A binder for this site had to cover a patch of mostly uncharged strand residues while also accommodating charges of both signs and the exposed backbone of nearby loops. Burying such a surface strips water from polar groups, which then need other partners. The target was a YCII-related domain-containing protein from Halobacteriales, or possibly one domain of it. All structures were modelled, so every effect on binding described here is a prediction and not a measurement.

Target sequence: MSISSSPDPNRTTTYAVQFVLEVDDRAFADTLLDAVPDRDAARIDAEGYKTYVDETALGNPAVGASVPFYDLTAAEALYVSLQEVDGLEHCVESGTLAIREHAGVIEKGHEPPVVARTAYP

The starting design was a helical minibinder of 63 residues: MTEKQRQRFIKKAEKVVAKLESGKYKSKEDKDDAEFAYIMARHELEMIEHKFGPQPELAKLFQ

Backbone model:
């Protein structure tokens, strides 16, 4: 259990599977997003579910998501399944996949603790 | 890293940090978006530093 964040008594702890991955084409971005469970179909009711497709400051396509769970085991299951997506290590230019614990205040100079992280390459 | 890319990141980082520091949100969704944007900008800095080495002048934007 990470306890480095500042507590917020009005926030229920969640574990978010998060990634921002710079990819070499949009087709692989779609493949990654297809691997992210749909909020309603997977009954994800924790706050902060978000997906996006954007560009980095470097001008490259990027795909990301934040998928929150109350249960760390569920977050770990998704984290593992995303690492198993075909083509991930070949089609990702750079980025990370992580589990972060959201129990505290998100503010400048202080970010949610990292429970797990994998970097690409 | 080109100067154009550097300025693009600086503008993005200043915007997301300013929004977070303001604490002024139109809705819960606006707050969630601002927090997500901040986390993603820090993630983008990690990516930049992985590719180009340490960037202390960019890192200061988040300190």
């Amino acid at each position: 259990m990470s306890i480095s964040s500042s507590p917020d008594p009005n926030r229920t702890t969640t574990y978010a599977v998060q990634f921002v991955l710079e990819v070499d084409d949009r087709a692989f971005a779609d493949t990654l997003l297809d691997a992210v469970p749909d909020r309603d179909a997977a009954r994800i009711d924790a706050e902060g579910y978000k997906t996006y497709v954007d560009e980095t400051a470097l001008g490259n396509p990027a795909v990301g998501a934040s998928v929150p769970f109350y249960d760390l085991t569920a977050a770990e299951a998704l984290y593992v399944s995303l690492q198993e997506v075909d083509g991930l290590e070949h089609c990702v230019e750079s980025g990370t996949l992580a589990i972060r614990e959201h129990a505290g205040v998100i503010e400048k100079g202080h970010e949610p603790p990292v429970v797990a992280r994998t970097a690409y390459p | 890293m080109t100067e154009k890319q550097r300025q693009r990141f600086i503008k993005k980082a200043e915007k997301v940090v300013a929004k977070l520091e303001s604490g002024k949100y139109k809705s819960k969704e606006d707050k969630d978006d601002a927090e997500f944007a901040y986390i993603m900008a820090r993630h983008e800095l990690e990516m930049i530093e992985h590719k180009f080495g340490p960037q202390p002048e960019l890192a200061k934007l988040f300190q």

Each mutant was made from the running best and compared with it, beginning with the starting design. Mutations always refer to the binder.

The first mutant was Tyr38Leu/Ile39Phe, in the binder's second helix. Both original residues rested against target Ile106, and Tyr38 also met Lys108 and hydrogen-bonded to the Gly109 backbone. This mutant was predicted to bind worse and was dropped. The model could not place it with confidence. Losing the tyrosine's hydrogen bond or crowding in a phenyl ring could each have been responsible.

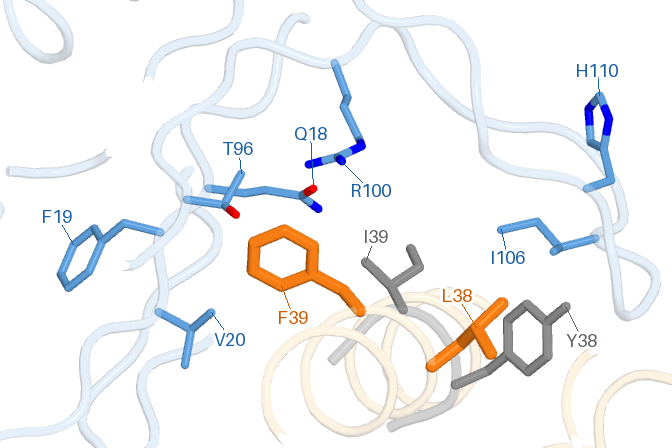
Tyr38Leu/Ile39Phe near target Val20, Arg100 and Ile106, with old side chains in gray, new ones in orange and target residues in blue. Only one of the repeated predictions is pictured each time, with dashes for its possible hydrogen bonds; only those that persist from model to model count as bonds in the text.

Asp32Ala removed a second-helix carboxylate that only grazed target Gly48. Computed binding stayed about level, and the running best was kept. The alanine lay just within reach of target Glu47, Gly48 and Lys50, suggesting a peripheral position in this design.

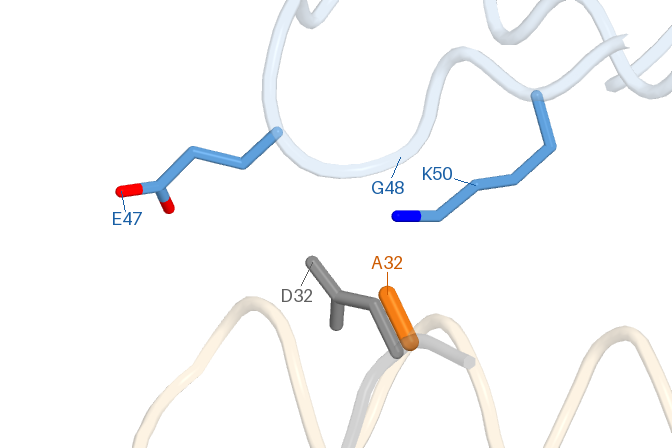
Asp32Ala beside target Glu47, Gly48 and Lys50.

Glu35Asp shortened an acidic side chain that leaned on target Ile106. The modelled interaction was essentially unchanged, and the mutation was not adopted. Aspartate still reached Ile106, so the extra methylene seemed dispensable.

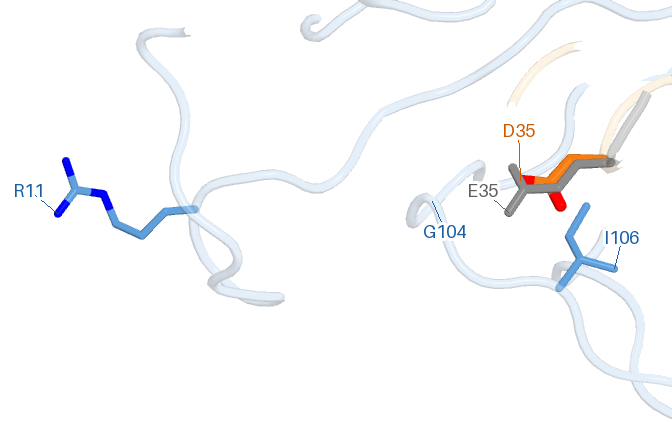
Glu35Asp with target Arg11, Gly104 and Ile106.

In the first helix, Phe9Arg replaced a ring lying against target Ala57. The mutant underperformed in silico, so Phe9 stayed. No reliable complex emerged. A flexible, charged side chain was plausibly a poor substitute for a ring covering a small nonpolar residue.

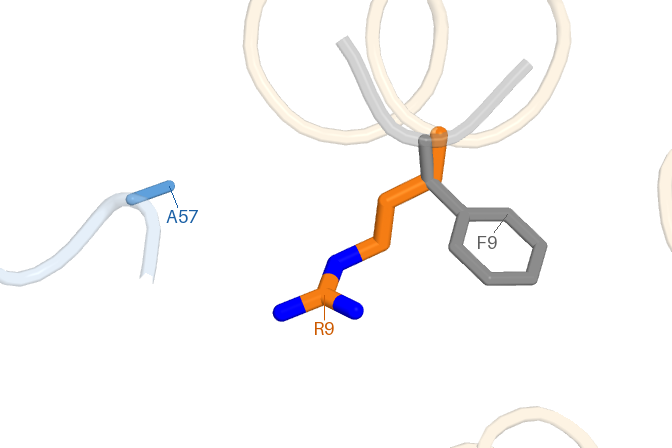
Phe9Arg next to target Ala57.

Arg8Phe/Glu35Asp combined the shorter acid near target Ile106 with replacement of Arg8, which touched target Ala57 and hydrogen-bonded to its backbone. Computed binding went down, and the pair was discarded. Its placement was uncertain. Since Glu35Asp alone had been neutral, the likelier cause was Arg8Phe, whose ring could not donate that hydrogen bond.

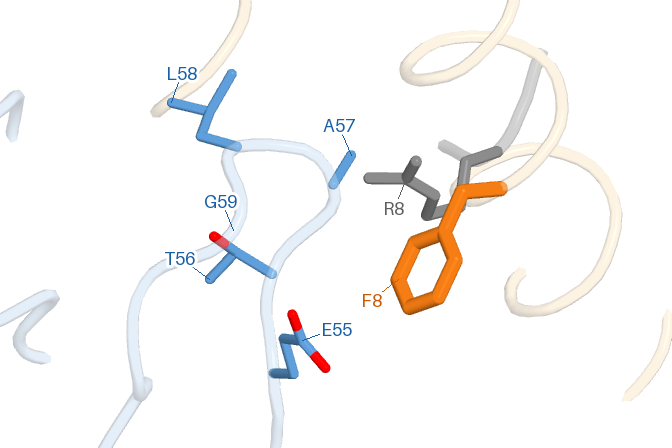
Arg8Phe along the target stretch from Glu55 to Gly59.

Lys12Glu reversed a first-helix charge that skimmed target Glu55, Thr56 and Ala57. The mutant was predicted to bind about as well as the running best, which it did not replace. Glu12 made no lasting contact with the target, so charge probably mattered little this far out.

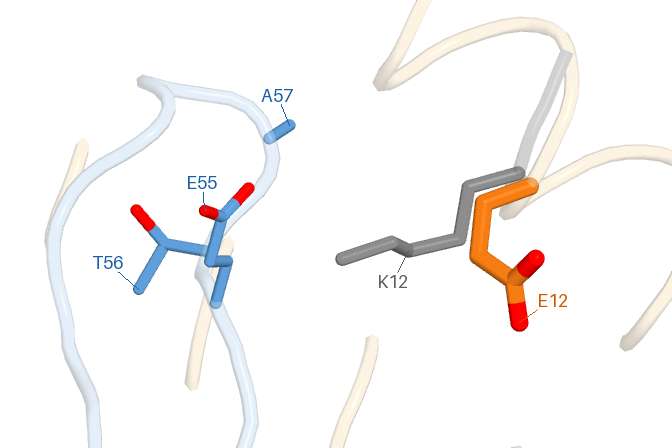
Lys12Glu near target Glu55, Thr56 and Ala57.

Val17Glu/Glu46Val changed both long helices. Val17 had rested on target Lys108, while Glu46 formed a salt bridge with target Arg117 and sat close to the like-charged Glu111. By the model, this mutant was less likely to bind, and it was set aside. Its binding geometry was unresolved. Valine would have removed the attraction to Arg117 along with any repulsion from Glu111, but lost nonpolar contact at position 17 was also a possible cause.

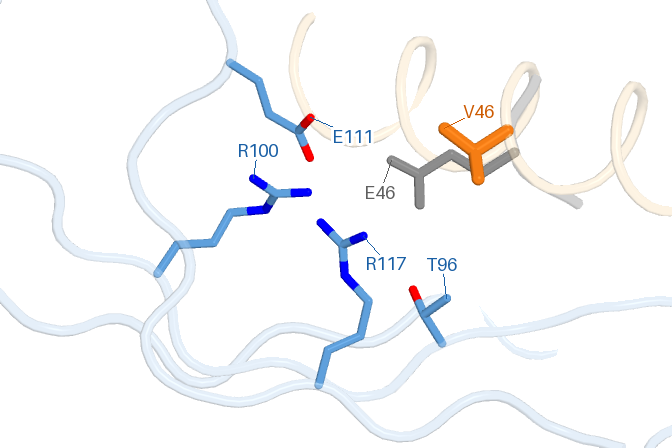
Glu46Val among target Thr96, Arg100, Glu111 and Arg117.

Gln5Phe/Lys28Val put hydrophobic residues at two polar positions. Gln5 had touched target Leu58 and hydrogen-bonded to its backbone, and Lys28 had paired with target Glu47. The modelled interaction got weaker, so neither mutation was kept. No dependable pose was found. Neither new side chain could reproduce the old polar bond, though their separate costs were unknown.

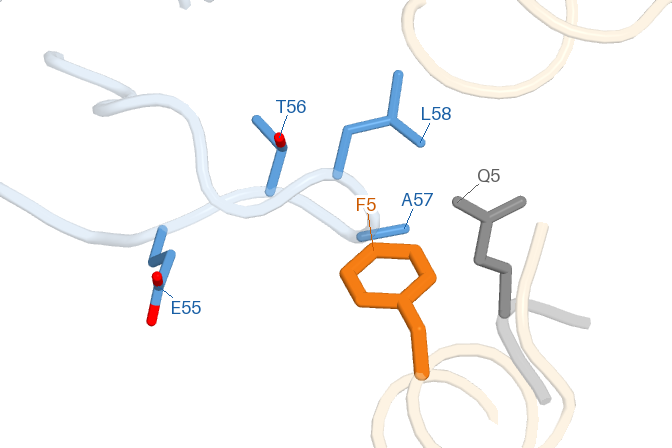
Gln5Phe beside target Thr56, Ala57 and Leu58.

Gln5Lys/Leu20Ile again altered the glutamine bonded to target Leu58, together with a first-helix leucine lying against target Glu107. The result was predicted to bind worse and was rejected. With no trustworthy structure, the reason stayed open. Lysine might have matched the backbone less well than an amide, or the beta-branched isoleucine might have fitted the helix poorly.

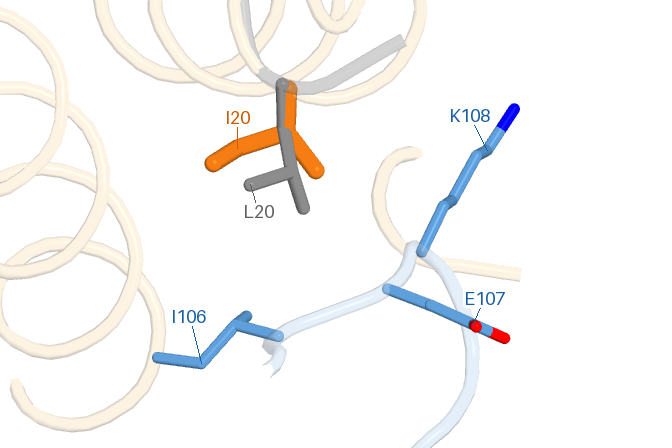
Leu20Ile near target Ile106, Glu107 and Lys108.

Met47Phe/His50Lys changed the far end of the second helix. Met47 lay among target Glu22, Thr56, Leu58 and Ser94, whereas His50 only brushed target Pro121. This pair underperformed in silico and went no further. The model did not settle on a complex. The more extensive contacts of Met47 made the rigid ring the stronger suspect, although it was not tested alone.

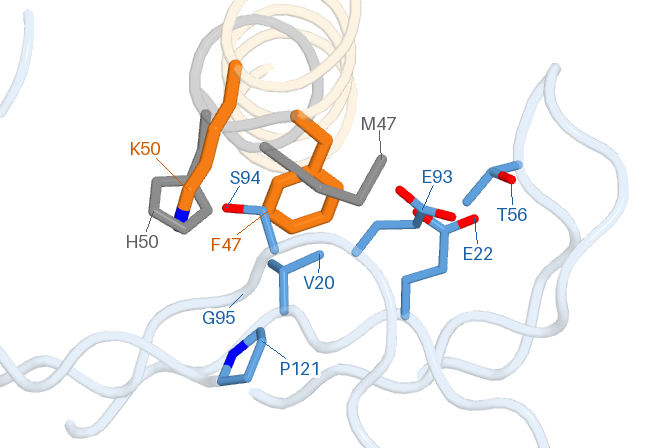
Met47Phe/His50Lys with target Val20, Glu22, Thr56, Ser94 and Pro121.

Asp33Glu lengthened the second-helix acid that formed a salt bridge with target Lys50. Computed binding hardly moved, and Asp33 was retained. Glutamate kept the bridge and also lay along the lysine, so either length apparently served.

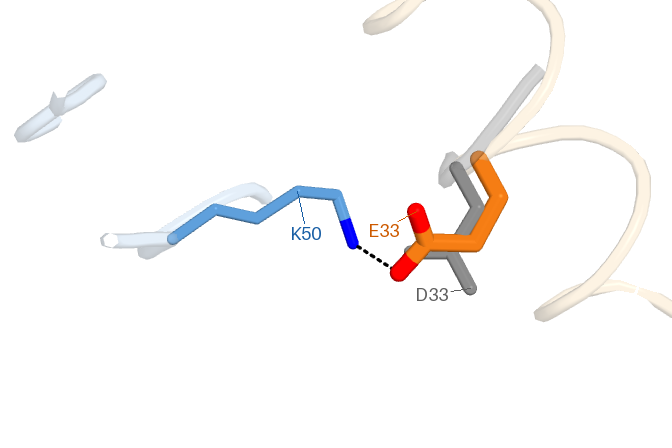
Asp33Glu facing target Lys50.

His43Glu introduced an acid in the middle of the second helix, where histidine had touched target Val20 and hydrogen-bonded to Thr96. The mutant was predicted to bind better and became the running best. Glu43 preserved both interactions and added salt bridges to target Arg100 and Arg117. Elsewhere, binder Asp32 settled against target Gly48, and binder Met47 traded target Thr56 for Val20. The gain probably came from offering the arginines a negative charge, which histidine could not supply, without abandoning the threonine.

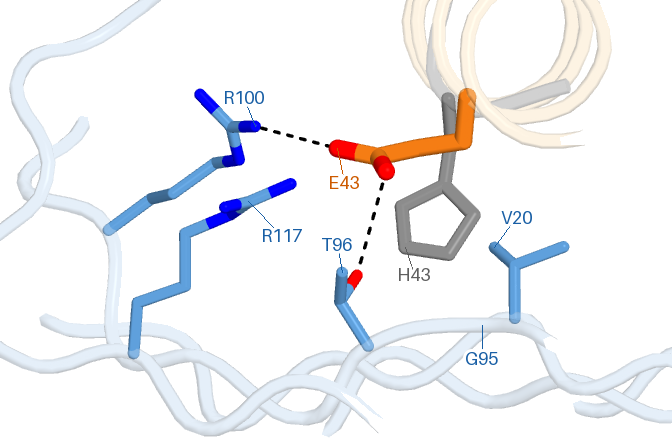
His43Glu with target Val20, Thr96, Arg100 and Arg117.

On that background, Met47Tyr replaced a methionine now nestled against target Val20, Leu21, Ser94 and Gly95. Computed binding fell sharply, and methionine stayed. The mutant had no convincing placement. Together with the earlier phenylalanine, this suggested that a flexible chain could follow the strand surface where a bulky ring could not.

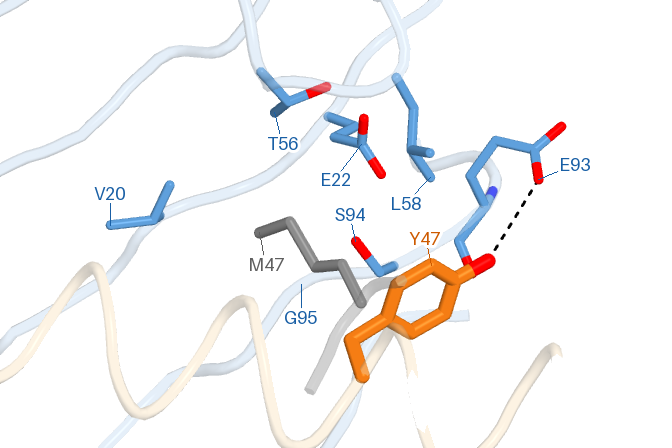
Met47Tyr among target Val20, Glu22, Ser94 and Gly95.

Arg8Lys kept the positive charge on the residue that touched target Ala57 and bonded to its backbone. The modelled interaction became weaker, and the mutation was not carried forward. Lysine still touched Ala57, but it bonded to the Thr56 backbone instead and paired with target Glu55. Binder Met1 and Phe9 lost their contacts with target Leu58 and Ala57. Binder Lys51 switched from target Glu22 to Glu93, and binder His50 met target Ser94. Arginine's particular bond to Ala57 may have held the first helix in position, something a new salt bridge did not make up for.

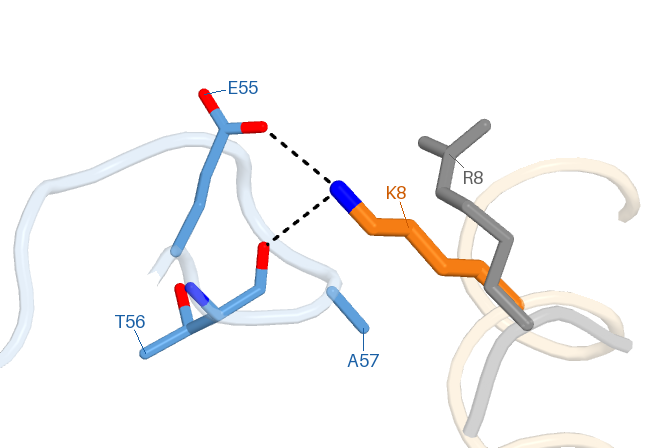
Arg8Lys beside target Glu55, Thr56 and Ala57.

Asp32Ala/His50Asn revisited position 32 in changed surroundings. Asp32 now paired with target Arg11 and both touched Gly48 and bonded to its backbone, but it also sat near the like-charged Glu47. His50 had no persistent target contact. The double mutant outperformed the running best in silico and took its place. Ala32 only skimmed Glu47 and Gly48, and Asn50 stayed clear of the target. Binder Phe36 gained contact with target Gln18 and Val20, and binder Glu43 drew against target Thr96. Relief of repulsion may have let the helix seat more closely. However, Asp32Ala had been neutral in the starting design and His50Asn was never tried alone, so neither could be given the credit.

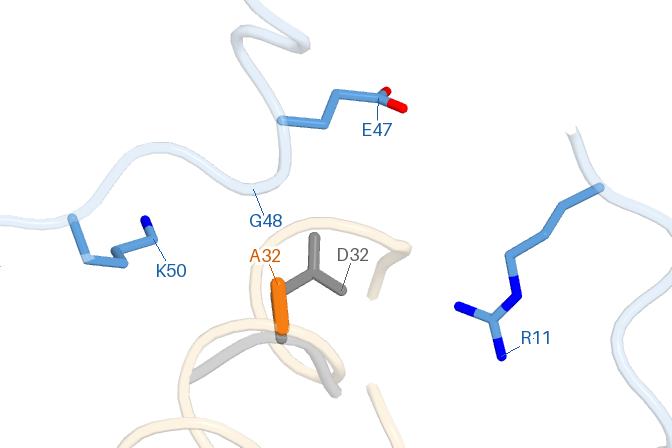
Asp32Ala with target Arg11, Glu47, Gly48 and Lys50.

Met40Ala trimmed a second-helix side chain that covered target Val20 and Tyr52. By the model, the mutant was more likely to bind, and it became the running best. Alanine still touched Val20, while binder Phe36 picked up Tyr52 and binder Met47 picked up target Leu21. The methionine had perhaps been too large for the gap, so that removing its bulk let the neighbours fit more closely.

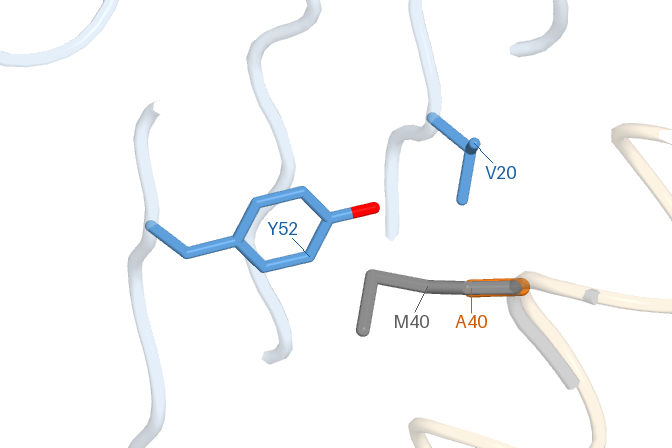
Met40Ala over target Val20 and Tyr52.

Phe36Tyr/Met47Ser changed two hydrophobic residues facing the target's strands. Phe36 had been surrounded by target Gln18, Val20, Lys50, Tyr52, Gly64, Ala65 and Ser66, and Met47 by Val20, Leu21, Ser94 and Gly95. The mutant was predicted to bind far worse and was discarded. Tyr36 kept much of the ring's packing and hydrogen-bonded to the backbones of target Phe19 and Ala65. Ser47 bonded to target Glu22 but gave up the methionine's packing. Binder Glu43 lost its bridge to target Arg117, and binder Met1 and Phe9 came away from target Leu58 and Ala57. The new hydrogen bonds apparently could not repay these losses, though the cost could not be assigned to either mutation.

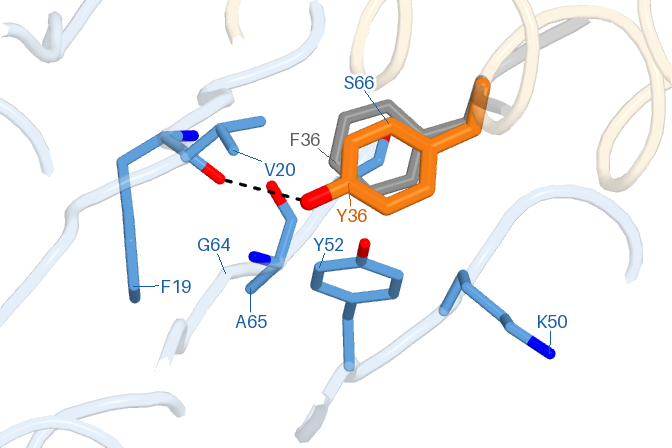
Phe36Tyr among target Phe19, Val20, Lys50, Tyr52 and Ala65.

Phe9Ile/Glu46Ala replaced the ring against target Ala57 and the acid paired with target Arg117. The modelled interaction got much weaker, leaving the running best in place. Ile9 still touched Ala57, but Ala46 had no stable partner. Also lost were the bond from binder Gln5 to the target Leu58 backbone, the bridge from binder Lys31 to target Asp8, and the contact of binder Phe36 with target Gly64. Removing the Arg117 bridge was a plausible cause, consistent with the earlier mutant containing Glu46Val, but the smaller residue at position 9 could also have contributed.

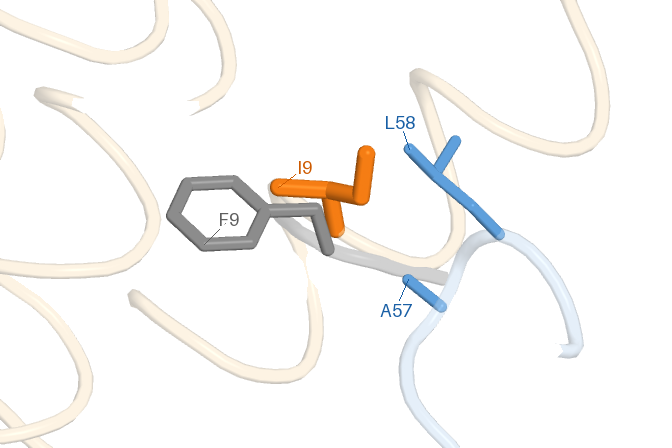
Phe9Ile near target Ala57 and Leu58.

Glu44Ser shortened a second-helix residue that lay against target Thr56 and hydrogen-bonded to the Ala57 backbone. Computed binding dropped steeply, and Glu44 was kept. Serine made only glancing contact with target Val20. Binder Lys31, Phe36 and Met47 also lost their contacts with target Asp8, Gly64 and Leu21, respectively. Serine was probably too short to reach the loop backbone, and losing that anchor may have loosened the whole helix.

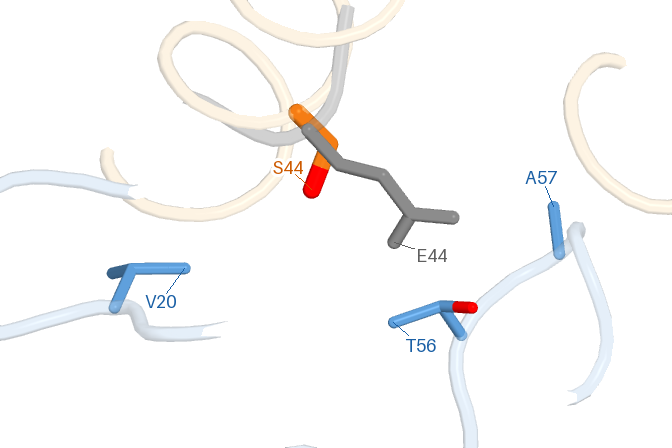
Glu44Ser with target Val20, Thr56 and Ala57.

The best design overall carried Asp32Ala/Met40Ala/His43Glu/His50Asn. It was predicted to bind far better than the starting design, and its interface was modelled with confidence.

Final sequence: MTEKQRQRFIKKAEKVVAKLESGKYKSKEDKADAEFAYIAAREELEMIENKFGPQPELAKLFQ

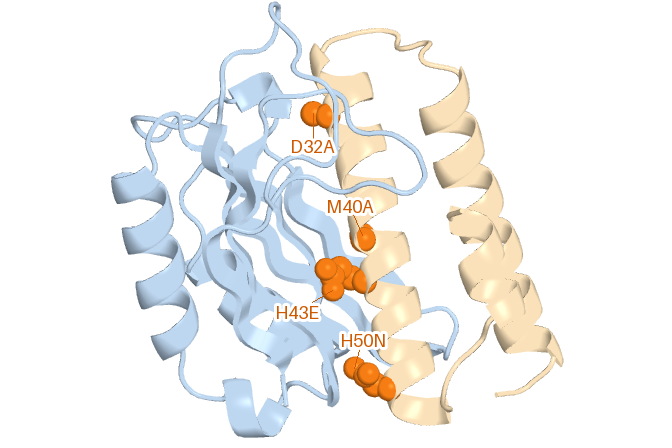
The whole final complex, with the target in pale blue, the binder in pale orange and the side chains that differ from the start as orange spheres.

The predictions favored a second helix fitted closely to the target's strands around Val20 and Tyr52. On the binder, that meant a phenyl ring at position 36, a small residue at 40 and a flexible methionine at 47. Next to this core, they favored glutamate at 43 to meet target Thr96, Arg100 and Arg117. An acid at 46 also paired with Arg117, although its contribution was never isolated.

At the target's Ala57 and Leu58 loop, the model preferred side chains with the reach and geometry to bond to backbone, especially binder Arg8 and Glu44, with Phe9 alongside. Binder Gln5 there, and Tyr38 at the target loop around Ile106 and Gly109, made similar bonds but were changed only in pairs. Binder positions 12, 33 and 35 tolerated the substitutions tried, and alanine sufficed at 32.

The changes to avoid, by these predictions, were an aromatic ring at 47, extra bulk at 40, a short residue at 44, and loss of the arginine at 8 or the ring at 9. New hydrogen bonds or salt bridges were favored when the existing fit survived, and not when they came at its expense.